# Side-chain replacements in a minibinder against ribonuclease VapC

Target, ribonuclease VapC (possibly a single domain of it): MSYLLDTNVVSELRKPEHRADPGVRAWIASRAPSDLHLSVLTIMEIEIGIGRLGRRDSLQAARLRAWLNDVVLTVFAGRILPLDLAVARRAAQLHVPDPRPERDAMIAATASVHGLTVVTRNVKDFDPLHVAIIDPWTTHERR

Starting binder, 63 residues: MNKEKIKYLEKILEKMEKLFKEGIEAVKEAAKKGDLEKVVEEFEDFRSDLELMFKFAKGYLLQ

Predicted starting complex, target first:
């Protein structure tokens, strides 16, 4: 079974083990790394956060950029999924009949095109998009 | 052998070496300032990053 990690799950990986949610840590530890994927949107969201942080704390922003470049991009090399034509067409279908936030539709479409389960804290954002969802903050007891 | 897995390992090791070196320097800088809270923070930061990279490398190589 393969997974698409939402940005909030990736942000949990940045935390030291003692400050991270133990359910999320356990869930990630129990998965094969080859089963874990990111959207390029998650990379964009992290880059936006780096830019915002840089306006108030340039040293912390440089550390976050180093973490992105040396840890995230290395660990997930080959498993960062693009927003290509197939994903764009699927995302358009999710905006009908009801418009959806663009990022949620793109994440859900990426998961749908690649047969992935969305892993996120924000289950309600994805419920109406009819994709498989796991919330590792509340479902770790299934182990 | 599996040339793709070896190439991945080489990339991971290169990044782990960089992380370790930078982490040690950050700890040394905090120690020079006498900021023991920062010393602990810097240790925790690079240890956590290295542990993550080790987990992913091990998982990939054993597949």
């Amino acid at each position: 079974m393969s997974y698409l990690l939402d940005t909030n799950v990736v942000s949990e990986l940045r935390k030291p083990e003692h400050r991270a949610d133990p359910g999320v840590r356990a869930w990630i530890a129990s998965r094969a790394p080859s089963d874990l994927h990111l959207s390029v949107l998650t990379i964009m969201e992290i880059e936006i956060g780096i830019g915002r942080l840089g306006r108030r704390d340039s040293l912390q922003a440089a550390r976050l950029r180093a973490w992105l470049n040396d840890v995230v991009l290395t660990v997930f090399a080959g498993r960062i999924l693009p927003l290509d034509l197939a994903v764009a067409r699927r995302a358009a279908q999710l905006h009908v009949p009801d418009p959806r936030p663009e990022r949620d539709a793109m994440i859900a479409a990426t998961a749908s095109v690649h047969g992935l389960t969305v892993v996120t804290r924000n289950v309600k954002d994805f419920d109406p998009l009819h994709v498989a969802i796991i919330d590792p903050w509340t479902t770790h007891e299934r182990r | 052998m599996n040339k793709e897995k070896i190439k991945y390992l080489e990339k991971i090791l290169e990044k782990m070496e960089k992380l370790f070196k930078e982490g040690i320097e950050a700890v040394k800088e905090a120690a020079k300032k006498g900021d023991l809270e920062k010393v602990v923070e810097e240790f925790e930061d690079f240890r956590s990053d290295l542990e993550l990279m080790f987990k992913f490398a091990k998982g990939y190589l054993l597949q």

All structures and binding effects described here come from computation, not from measurement.

1. The first step applied L19->V to the starting binder, the initial template (the best design so far). L19, in helix 1, had packed against target V71. The result was a predicted gain, and this design became the template. V19 only grazed target D70 and V71, so added contact did not explain the gain; a shorter side chain may simply have fitted more easily.

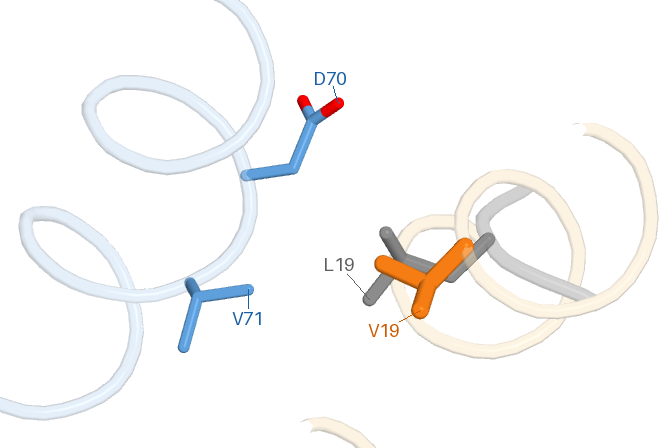
L19->V near target D70 and V71, with the old side chain in gray, the new one in orange and target residues in blue. In every panel, a dashed line is a polar contact in that particular model; the discussion ignores those that don't recur across predictions.

2. F56->I replaced an aromatic residue in helix 2 that rested on target P33 and V75. Computed binding fell sharply, and the template was kept. I56 still reached both residues, but binder L52 lost its packing on target L13. A branched aliphatic side chain probably filled this hydrophobic site less well than a broad, flat ring.

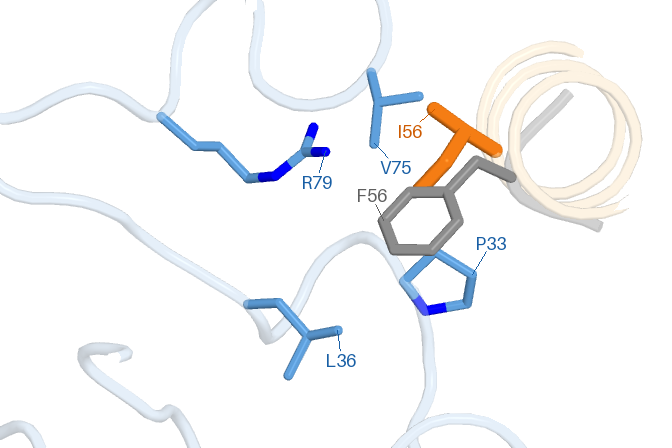
F56->I with target P33, L36, V75 and R79.

3. K38->R exchanged a helix 2 lysine that lay close to the similarly charged target R63. Predicted binding was essentially unchanged, and the replacement was dropped. R38 also sat near R63, presumably leaving any repulsion as it was.

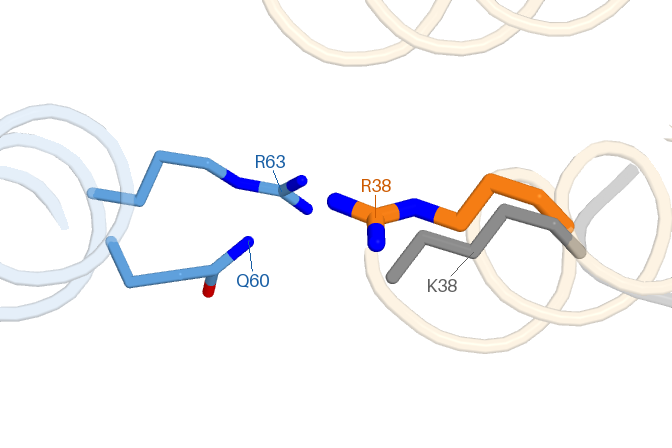
K38->R with target Q60 and R63.

4. This step paired V19->F with E44->W. V19 had brushed target D70 and V71, while E44, in helix 2, had packed against target H18 and hydrogen-bonded to it. The design scored far below the template and was discarded. The model could not place it on the target with confidence, so no new contacts could be assigned. Either bulky ring may have crowded the interface, but their effects were not separated.

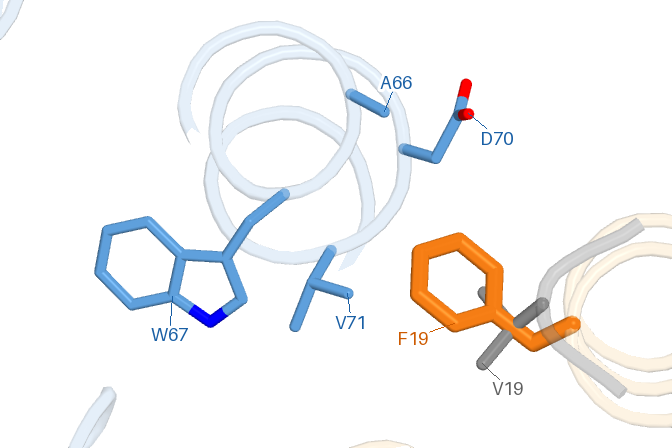
V19->F with target A66, W67, D70 and V71.

5. V19->L and E22->D were made together in helix 1. V19 had been in marginal contact with target D70 and V71, and E22 had placed its negative charge near D70. By the model, the variant was less likely to bind, and the template stood. L19 packed on V71 again, and D22 had no stable partner. Since step 1 had favored valine over leucine, the reversion was a plausible cause, although D22 may have contributed.

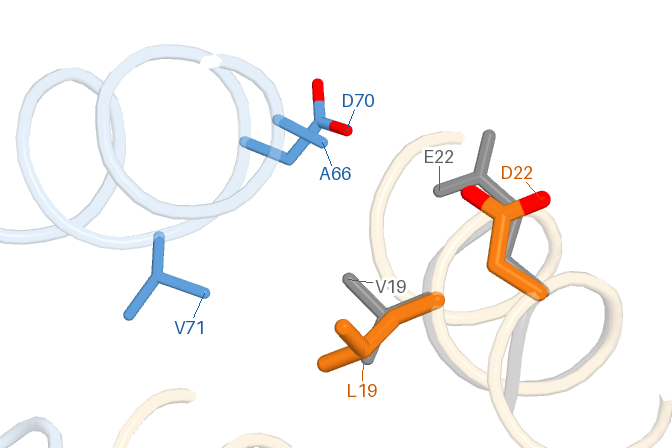
V19->L and E22->D with target A66, D70 and V71.

6. N2->E in helix 1 and V39->A in helix 2 altered residues with no lasting target contact. The design scored level with the template and was not adopted. Neither new residue engaged the target, which likely explained the neutral result. Elsewhere, binder K55 gained packing on target P33, binder E44 approached the like charge of target E17, and binder L52 left target L13.

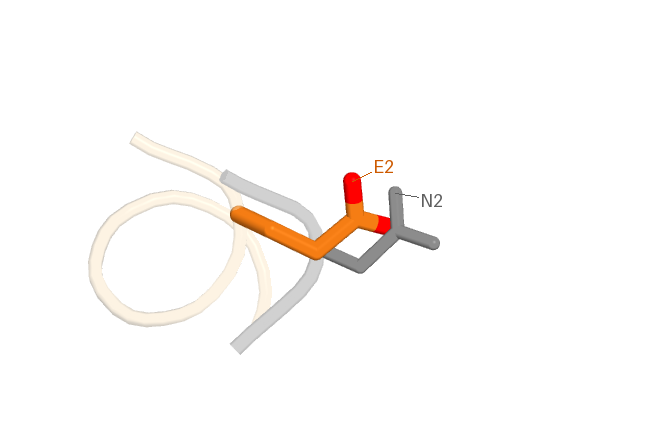
N2->E, with the old binder laid onto the new pose and no target residue close enough to be drawn.

7. The next replacements were K55->Q in helix 2 and Q63->E in the C-terminal loop. K55 had lightly touched target A29 and P33, and Q63 had no persistent contact in this template. Computed binding went up, and both were carried forward. E63 packed against target A32 and S34 and hydrogen-bonded to S34, including its backbone, whereas Q55 made no stable contact. Hydrogen bonds from binder E44 to target H18 and from binder D49 to target W67 disappeared. A carboxylate is a good acceptor for hydroxyl and backbone NH groups, so E63 may have anchored the terminus. Removing a positive charge near target R25 could also have helped, and neither replacement was tested alone.

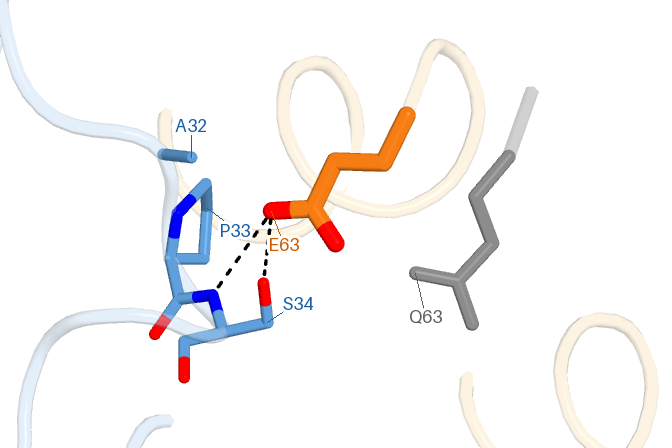
Q63->E with target A32, P33 and S34.

8. D49->E was combined with F56->I, both in helix 2. D49 had packed on target V71, and F56 in this template contacted target I28, P33, L36, V75 and F76. A large predicted loss followed, and neither replacement was retained. E49 reached target W67 as well as V71, and binder E44 gained contacts with target P16 and H18, but I56 kept only P33 and V75. Step 2 suggested that losing the ring was enough to account for the decline, leaving the effect of E49 unknown.

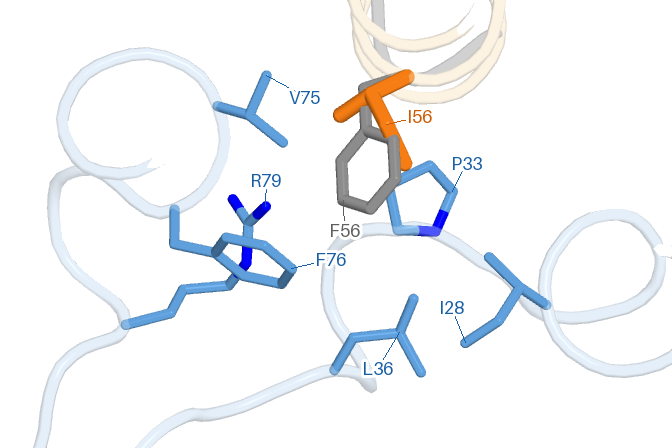
F56->I with target I28, P33, L36, V75, F76 and R79.

9. L52->M in helix 2 was tested with E63->K. L52 had rested against target L13, and E63 had held target A32 and S34 through packing and hydrogen bonds to the serine. The pair was predicted to diminish binding greatly and was set aside. M52 kept L13 and added target V71, while K63 made no lasting contact. A lysine side chain cannot accept hydrogen bonds as glutamate does, so loss of the terminal anchor was the likelier cause, though methionine could not be excluded.

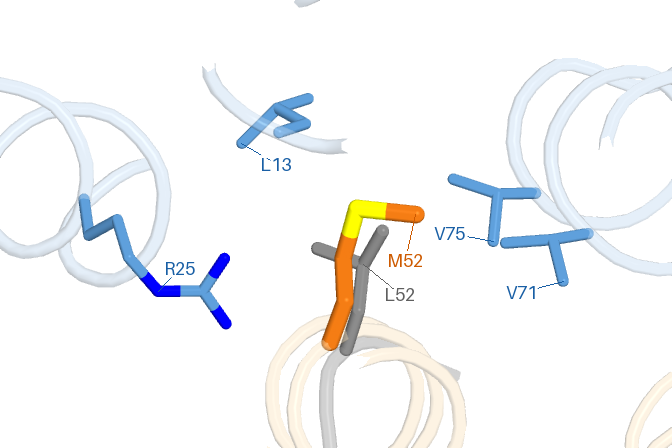
L52->M with target L13, R25, V71 and V75.

10. E42->K and M53->I both fell in helix 2. E42 had formed a salt bridge with target R63, and M53 had packed on target V71 and V75. The variant scored below the template, which remained in place. K42 had no stable partner, while I53 retained both valines. Binder D45 and D49 gained contacts with R63, and binder L52 with V71, but binder I12 and K15 lost their packing on target T74 and D70, respectively. Reversing the charge opposite an arginine was probably unfavorable, and the stiffer isoleucine may also have shifted helix 1.

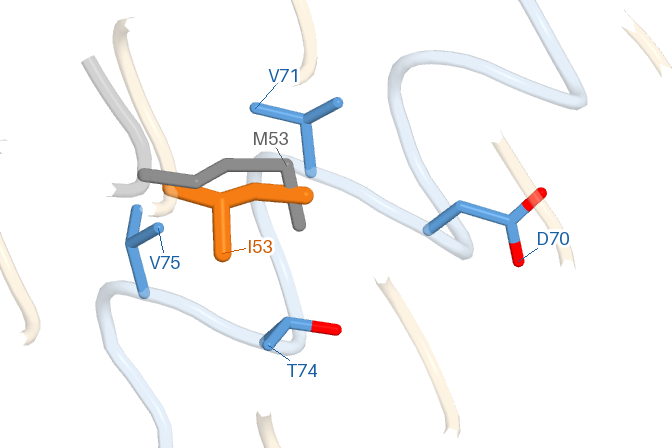
M53->I with target D70, V71, T74 and V75.

11. This step introduced S48->T and K58->L into helix 2. S48 had hydrogen-bonded to target R25, and K58 had no regular target contact. The pair was predicted to boost binding, and the design became the template. T48 packed against target P16 in place of the R25 bond, while L58 stayed off the interface. Binder Y8 gained target V75, binder Q55 gained target A29, and binder E44 regained its hydrogen bond to target H18, although binder F56 lost target I28. The added methyl group of threonine may have suited the proline ring, and leucine may have steadied the helix; the credit could not be divided.

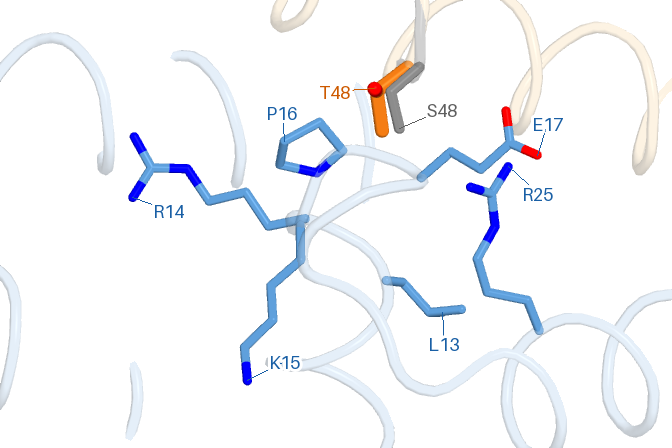
S48->T with target L13, R14, K15, P16, E17 and R25.

12. E29->D in helix 1 accompanied Y60->V in helix 2. E29 had not engaged the target consistently, whereas Y60 lay against target P33 and S34. Computed binding held about steady, and the template was unchanged. D29 remained out of contact, and V60 kept P33 but not S34, suggesting that the tyrosine's longer reach added little.

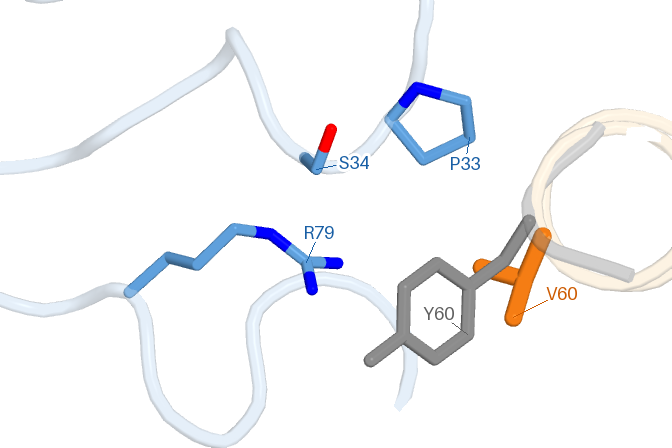
Y60->V with target P33, S34 and R79.

13. A31->L changed a helix 1 residue with no sustained target contact, and K38->Q changed one that just reached target Q60. By the model, the variant was about as likely to bind as the template, so it was not taken forward. Neither new side chain held a contact, consistent with both positions being peripheral. Binder E63 gained target P33, and binder Y60 lost target S34.

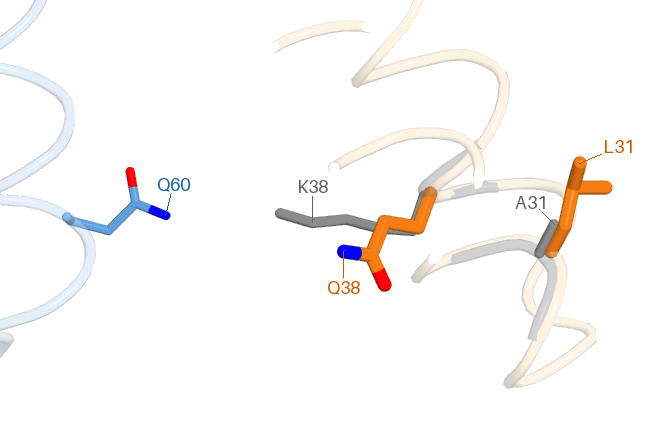
K38->Q and A31->L with target Q60.

14. Y60->V was then made alone, again replacing the ring that packed on target P33 and S34. There was no clear predicted change, and the template kept its tyrosine. V60 touched only P33, as in step 12. A small hydrophobic side chain appeared sufficient here.

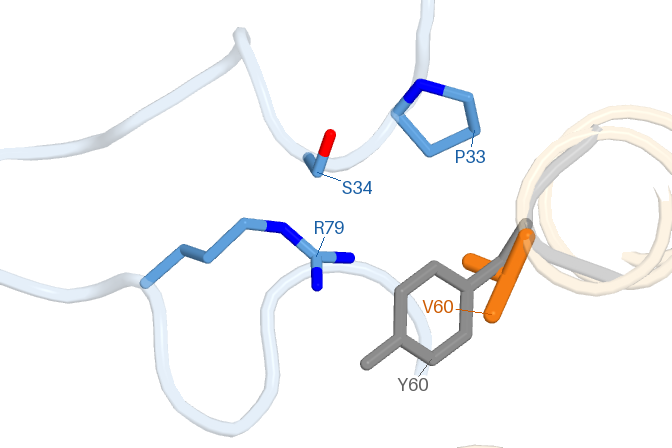
Y60->V with target P33, S34 and R79.

15. F56->L replaced the ring that contacted target P33, L36, V75 and F76. Computed binding went down, and phenylalanine was retained. L56 kept P33, V75 and F76 but missed L36. Binder Y8 also lost target V75, and binder Y60 lost target P33 and S34. Leucine probably underfilled the site, loosening the packing around it.

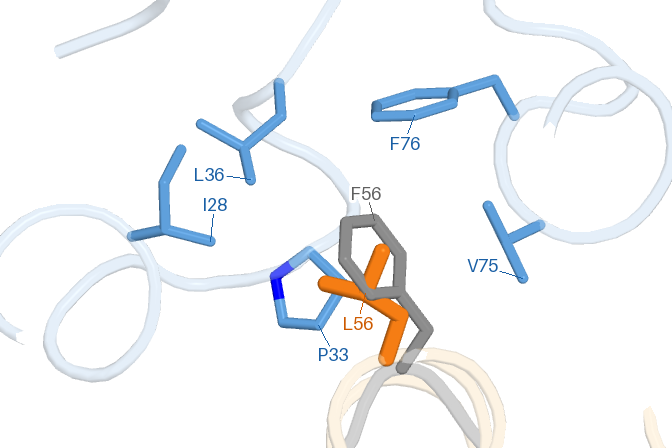
F56->L with target I28, P33, L36, V75 and F76.

16. F56->I was repeated on the current template, where F56 lay against target P33, L36, V75 and F76. The outcome was a predicted loss, and the replacement was rejected. I56 reached only P33 and V75. Binder Y8 and M53 both lost target V75, and binder Y60 lost target S34. Together with steps 2 and 15, this suggested that the site needed the size and shape of the ring as well as its hydrophobicity.

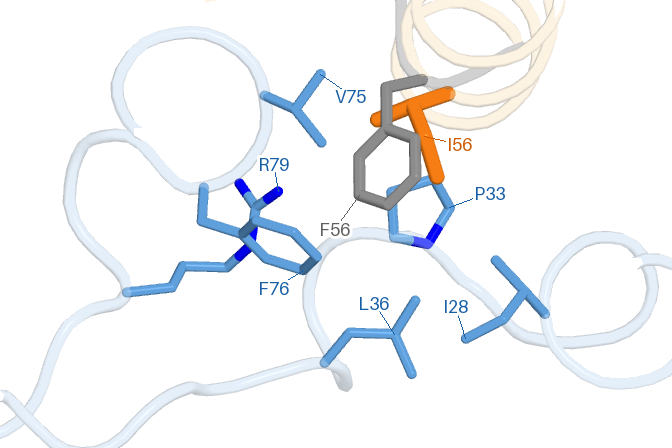
F56->I with target I28, P33, L36, V75, F76 and R79.

17. E44->M was paired with E63->Q. E44 had hydrogen-bonded to target H18, and E63 had packed on target A32 and S34, hydrogen-bonding to the latter and its backbone. The design scored below the template and was not kept. M44 packed against H18 without a hydrogen bond, while Q63 kept a bond to S34 but lost the backbone bond and the packing. Binder Y8 lost target V75, and binder Y60 lost target P33 and S34. A weaker terminal anchor would agree with steps 7 and 9, but the change at position 44 may have shared responsibility.

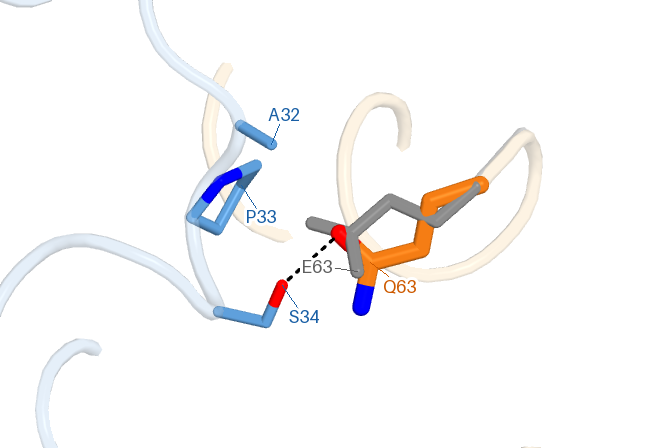
E63->Q with target A32, P33 and S34.

The best design overall was the template from step 11, carrying L19->V, S48->T, K55->Q, K58->L and Q63->E. Its predicted binding was far above that of the starting binder, and its interface was modelled with confidence.

Final binder: MNKEKIKYLEKILEKMEKVFKEGIEAVKEAAKKGDLEKVVEEFEDFRTDLELMFQFALGYLLE

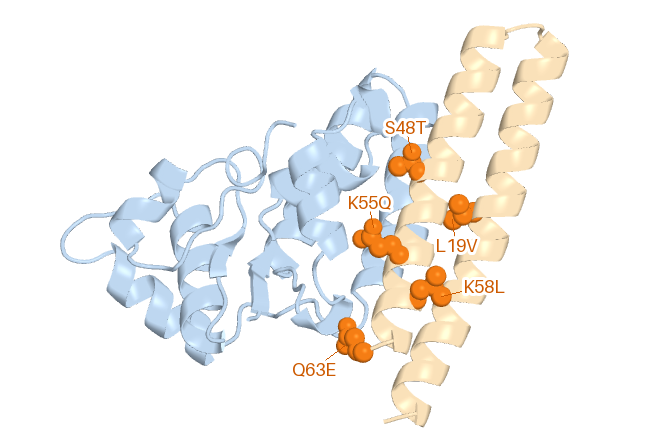
The whole final complex, with the target in pale blue, the binder in pale orange and side chains that differ from the start as orange spheres.

The predictions favored a hydrophobic center on binder helix 2. The clearest preference was for phenylalanine at position 56, against target P33, L36, V75 and F76. Beside it, binder L52 covered target L13, and binder M53 covered target V71 and V75. Helix 1 extended this surface, with Y8 packing on target V75 and bonding to its backbone, and I12 resting on target T74. Binder position 19 did best with the compact valine.

Around this center, the favored design matched the target's polar groups. Binder K15 and K18 formed salt bridges with target D70, binder E42 and D45 with target R63, and binder E51 with target R25, although most of these were never varied. Evidence from paired replacements supported glutamate at binder position 63 for target S34, glutamate at 44 for target H18, threonine at 48 for target P16, and glutamine at 55 beside target A29. Binder positions 2, 29, 31, 38, 39 and 60 tolerated the changes tried. The predictions argued most firmly against leucine or isoleucine at 56 and, less conclusively, against lysine at 42 or 63 and bulky aromatic residues at 19 and 44 together.